# Substitutions in a minibinder against the thioesterase YbgC

A serine, small and polar among bulky tyrosine and leucine neighbours, marks this site on the acyl-CoA thioester hydrolase YbgC from Bacteroidota. The structures here were modelled, and every verdict on binding is a prediction drawn from them, not a measurement.

Target sequence: MEHKTHIKVRYYETDQMGVVHHSNYIRYFETAREEMMDHFGVPYTYTESLGIIMPVHAIHCDYIHPARYGQVLTVVTTIKEMPRSRITFHYRVLNDSDTLLATGYVTLAFVNASRGVPVRAPRFLTEVLEKYVNLKKTNQQENV

Starting 64-residue minibinder: YLEPFDYKQAFRDYQLARRAAGAASRREFRRLERLYQRAMRDGDPRAYFRFRQLLRRVARRAGQ

That serine is target S49. At the start, binder F11 and Y14 on helix 1 lay against it, while Y36 and Q37 on helix 2 hydrogen-bonded to it. Binder M40 covered target Y46 and L50, and binder Y7 reached target F124 and E127. Each mutant was made from the best design so far, the incumbent, and compared with it.

## Mutant 1: D42→P

Binder D42, at the end of helix 2, had a backbone hydrogen bond with target R123. With proline there, predicted affinity fell. The mutant could not be placed reliably on the target. Proline lacks an amide hydrogen and restricts the backbone, so it may have distorted this end of the helix.

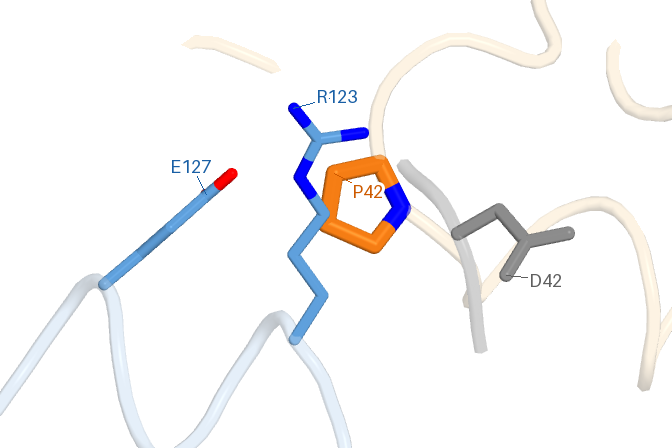
D42→P overlaid on the earlier pose near target R123 and E127, with the old side chain gray, the new one orange and target residues blue. The close-ups each come from a single predicted structure, whose polar contacts are dashed; a bond that most other predictions lack is treated as absent in the text.

## Mutant 2: F11→N

On binder helix 1, F11 rested against target T45, Y46 and S49. The asparagine mutant was less likely to bind, by the model. No dependable pose emerged, but a short polar amide is probably a poor replacement for a broad ring lying across a helix.

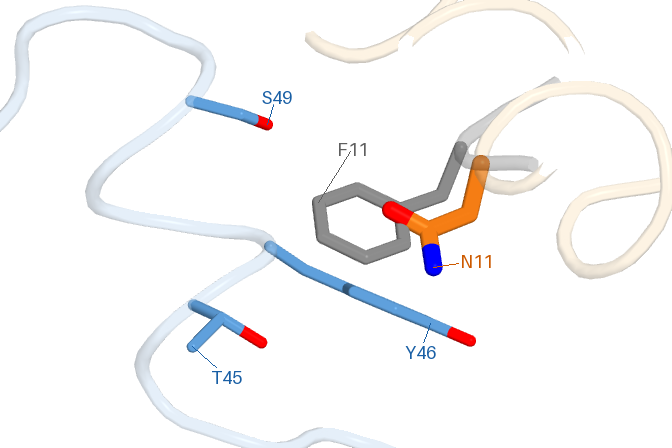
F11→N superimposed on the earlier pose, with target T45, Y46 and S49.

## Mutant 3: R41→F

Binder R41, on helix 2, touched only target L50. Predicted affinity rose sharply with phenylalanine, and this mutant became the incumbent.

F41 kept L50 and added target I52, V119, R120 and P122, with backbone hydrogen bonds to R120 and R123. Nearby, binder Y36 gained packing on target L50, Q37 bonded to the L50 backbone, and M40 reached target F124, although D42 lost its bond to R123. The ring probably filled a largely nonpolar patch that suited a charged arginine less well.

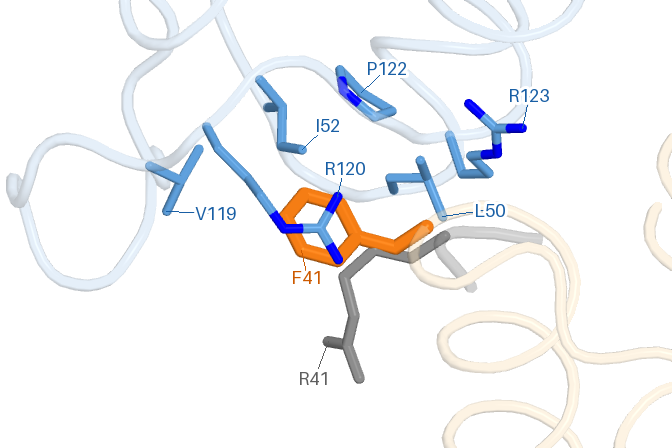
R41→F among target L50, I52, V119, R120, P122 and R123.

## Mutant 4: K8→A and Y36→F

Binder K8 on helix 1 grazed target Y46, while Y36 hydrogen-bonded to target S49 and leaned on S49 and L50. Together the substitutions caused a large decrease in predicted affinity, leaving no trustworthy pose. Phenylalanine lacks the hydroxyl needed for the serine bond, a plausible cause, but the effect of K8→A cannot be separated out.

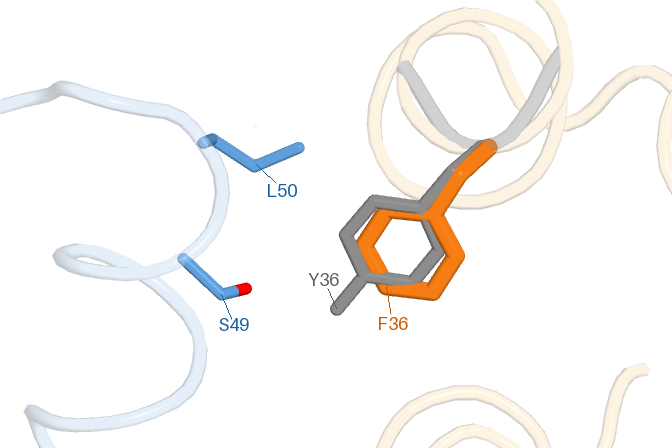
Y36→F laid over the earlier pose, beside target S49 and L50.

## Mutant 5: F11→Q

Glutamine replaced the binder ring that still covered target T45, Y46 and S49. Predicted affinity fell steeply, and the model settled on no clear arrangement. Glutamine is longer than asparagine, but its extra reach apparently could not stand in for a flat, nonpolar face.

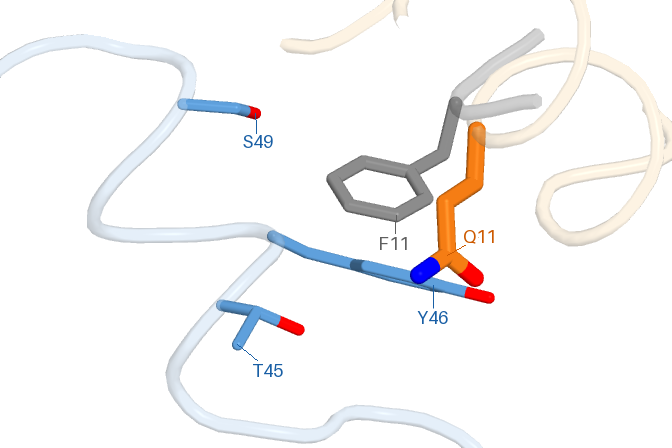
F11→Q placed on the earlier pose, with target T45, Y46 and S49.

## Mutant 6: Y36→V and D42→E

In the incumbent, binder Y36 contacted target S49 and L50, and D42 formed a salt bridge with target R120. By the model, the double mutant was far less likely to bind. Its placement was uncertain. Valine gives up both ring and hydroxyl, while glutamate keeps the charge but holds it farther out, and either change could have contributed.

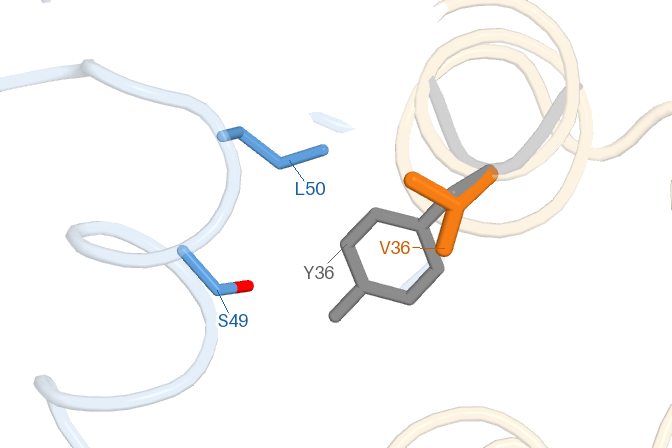
Y36→V overlaid on the earlier pose, next to target S49 and L50.

## Mutant 7: F11→M

This substitution put a flexible hydrophobic chain where binder F11 met target T45, Y46 and S49. Predicted affinity decreased greatly, and no convincing complex was found. Hydrophobicity alone therefore seemed insufficient. Taken with the amide mutants, the result suggests that the ring's shape and rigidity mattered.

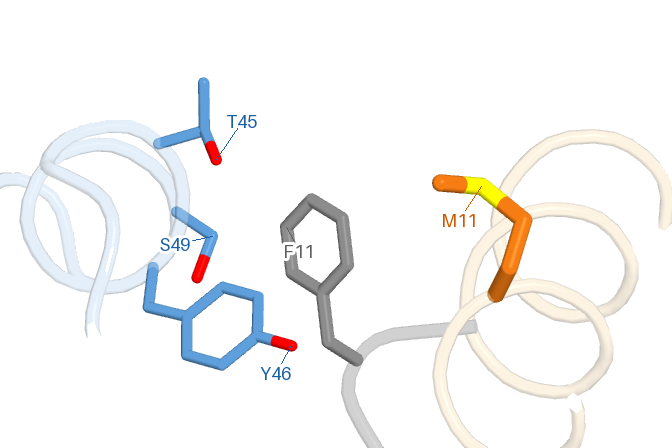
F11→M superimposed on the earlier pose, against target T45, Y46 and S49.

## Mutant 8: K8→F

Binder K8 made only glancing contact with target Y46. Swapping it for phenylalanine brought a large fall in predicted affinity. There was no reliable pose to explain why, though a rigid ring might have crowded the neighbouring binder residues Y7 and F11.

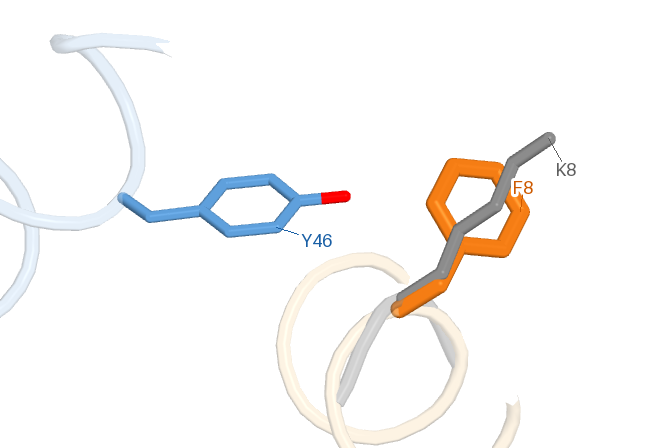
K8→F set onto the earlier pose, near target Y46.

## Mutant 9: A20→L

Farther along binder helix 1, A20 had no consistent contact with the target. Predicted affinity increased with leucine, so L20 joined F41 in the incumbent. The leucine made no lasting contact either, which leaves the gain unexplained by the interface. Better packing within the binder is one possibility.

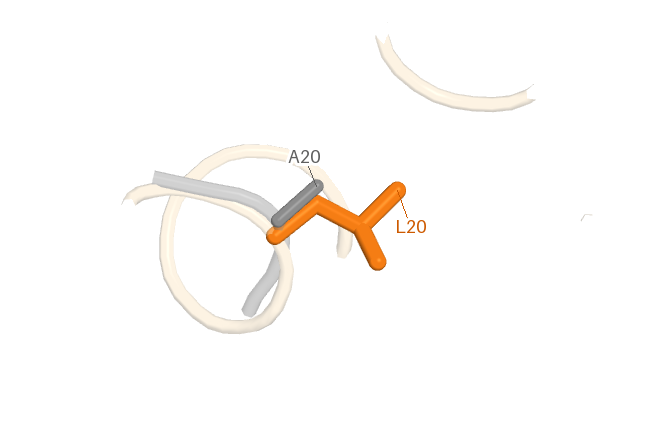
A20→L, with no target residue near enough to be drawn.

## Mutant 10: Y7→F and Y36→F

Binder Y7 lay against target F124 and E127 and hydrogen-bonded to E127, much as Y36 did to target S49. Removing both hydroxyls made the design much less likely to bind, by the model. The pose was too uncertain to read. Rings alone apparently did not suffice, though this pair cannot show which hydroxyl mattered.

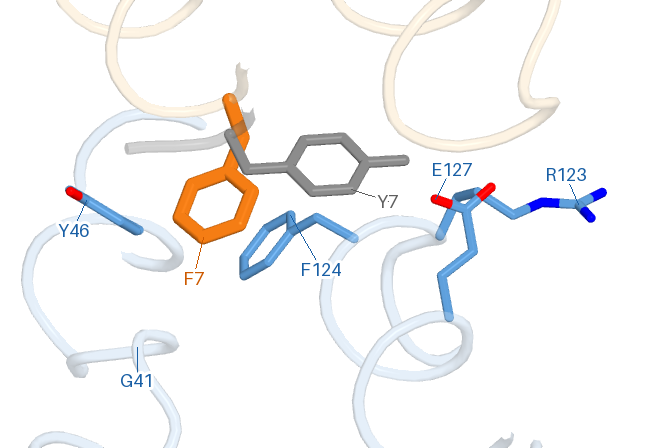
Y7→F with target G41, Y46, R123, F124 and E127.

## Mutant 11: F41→D

Binder F41 nestled among target L50, I52, V119, R120 and P122. With aspartate in its place, predicted affinity fell a long way, and no well-defined pose remained. Despite the target arginines nearby, a short carboxylate would probably leave the nonpolar patch uncovered and be costly to strip of water.

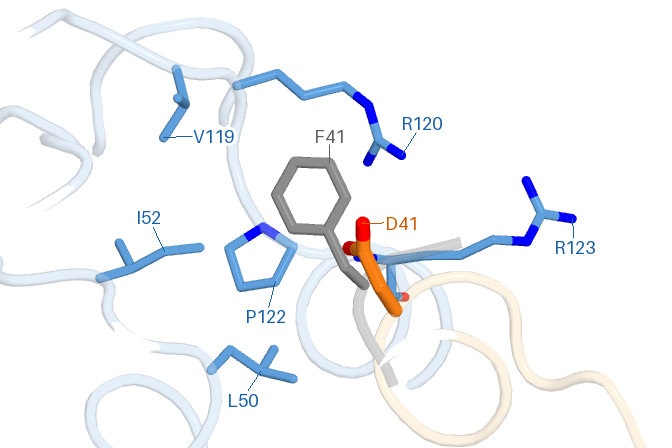
F41→D amid target L50, I52, V119, R120, P122 and R123.

## Mutant 12: Y7→F

Here binder Y7, the hydrogen-bond partner of target E127, was changed alone. The decrease in predicted affinity was large. F7 still lay on target F124 and E127 and also touched R123, but the hydrogen bond was gone. Since the packing survived, the hydroxyl looks like the important part. It also means mutant 10 cannot establish the cost of Y36→F.

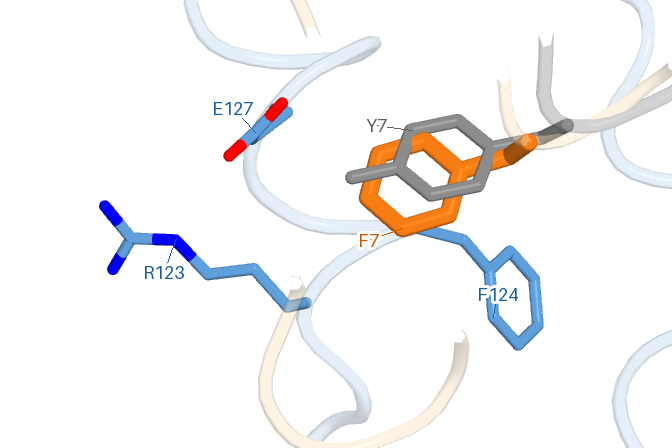
Y7→F beside target R123, F124 and E127.

## Mutant 13: F41→L and D42→E

Binder F41 spanned the patch from target L50 to P122, while D42 only brushed target R123 in this incumbent. Predicted affinity fell heavily for the pair.

L41 retained target L50, P122 and the backbone bond with R123, but lost I52, V119 and R120. E42 stayed marginal. Binder M40 gained a backbone bond with target R123, and Q37 lost its bond to target L50. Leucine probably underfilled the patch, though glutamate may share the blame.

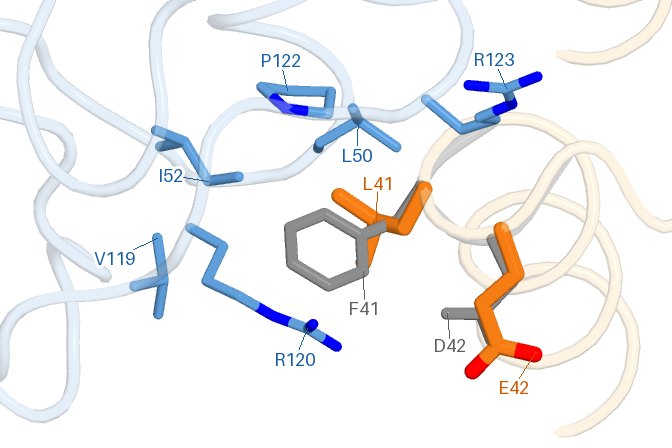
F41→L and D42→E with target L50, I52, V119, R120, P122 and R123.

## Mutant 14: F41→R

The starting arginine returned in place of binder F41, which had covered target L50, I52 and the loop around R120. Predicted affinity decreased. R41 kept the backbone bond with target R123 but packed only against L50, supporting the idea that phenylalanine's advantage came from wider side-chain coverage.

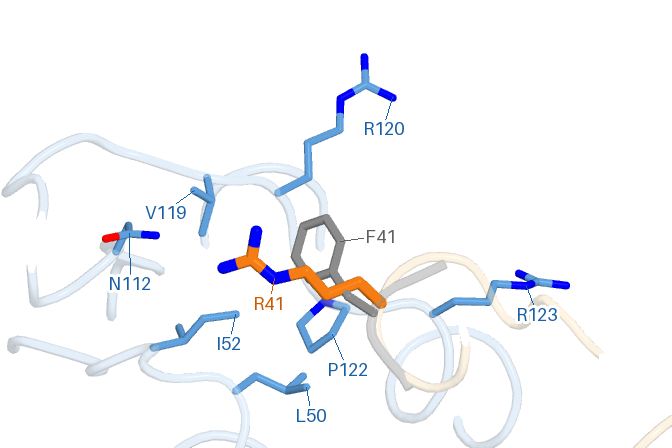
F41→R near target L50, I52, N112, V119, R120, P122 and R123.

## Mutant 15: F11→Q

Glutamine again replaced binder F11 over target T45, Y46 and S49, now with L20 present. The model rated this mutant far less likely to bind. This time the pose was readable, and Q11 touched only Y46. Losing T45 and S49 fits the view that the ring's breadth held this stretch of helix.

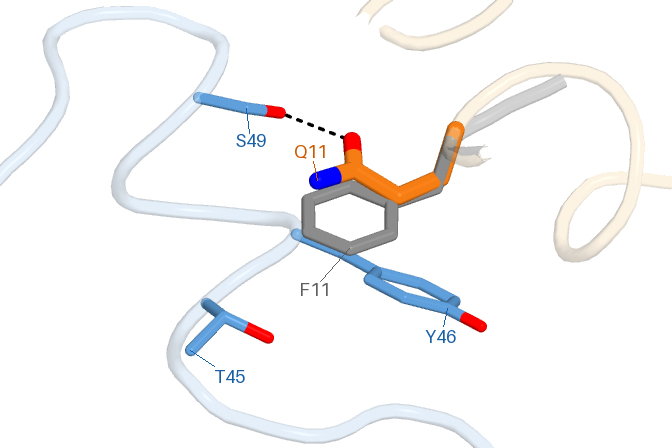
F11→Q facing target T45, Y46 and S49.

## Mutant 16: D42→V

Binder D42 lay at the fringe of target R123. On changing it to valine, predicted affinity fell. V42 made similarly faint contact, so the interface offers little explanation. Aspartate may suit the helix end, or the nearby target arginines, better than valine or proline does.

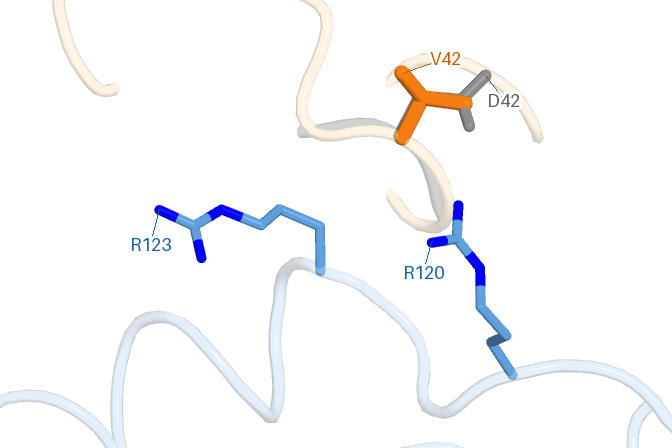
D42→V alongside target R120 and R123.

## Mutant 17: Y1→Q and G43→W

Y1, at the binder's N-terminus, had no stable target contact, and G43, in the loop after helix 2, just reached target R123. Predicted affinity rose, and both substitutions were kept.

W43 lay across target R123, F124 and E127, while Q1 only skimmed target K131. Binder E3 gained a salt bridge with K131. Binder Y7 left target E127, instead bonding to the backbone of target G41 and packing against Y46, and Q37 lost its bond to target L50. Tryptophan's added surface is the likelier contributor, but neither substitution was tested alone.

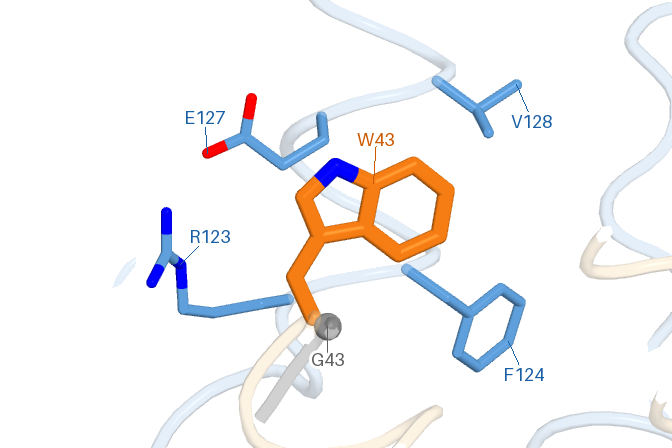
G43→W with target R123, F124, E127 and V128.

## The resulting design

Mutant 17 was the best overall, carrying Y1→Q, A20→L, R41→F and G43→W. Its predicted affinity was far above that of the start, and its interface was modelled with confidence.

Final sequence: QLEPFDYKQAFRDYQLARRLAGAASRREFRRLERLYQRAMFDWDPRAYFRFRQLLRRVARRAGQ

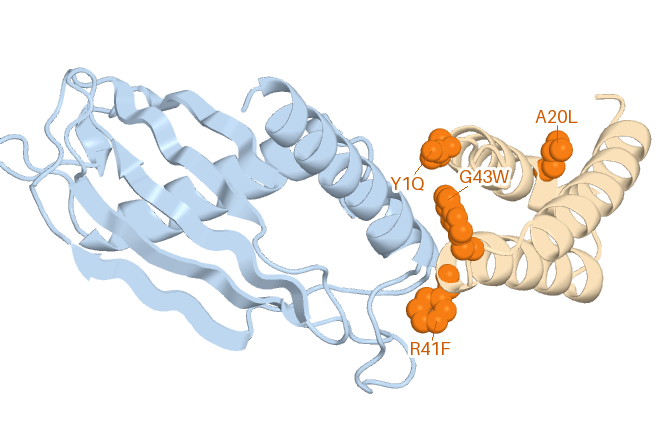
The whole final complex, with the target pale blue, the binder pale orange and side chains that differ from the start as orange spheres.

## What this target wants from a binder

The predictions favored aromatic side chains at the main contact points. Binder position 41 did best with phenylalanine against target L50, I52, R120 and P122. Position 11 preferred phenylalanine across target T45, Y46 and S49. Position 7 preferred tyrosine, whose hydroxyl found target E127 or the G41 backbone, depending on the design.

The models also supported binder Y36 at target S49 and W43 over target R123, F124 and E127, although both positions were only changed in pairs. Aspartate was favored at 42 and leucine at 20, for reasons the contacts left unclear. Binder Y14, Q37 and M40 lined the interface but were never varied.

The predictions argued against charged residues at binder position 41, amides or methionine at 11, phenylalanine at 7 or 8, and proline or valine at 42.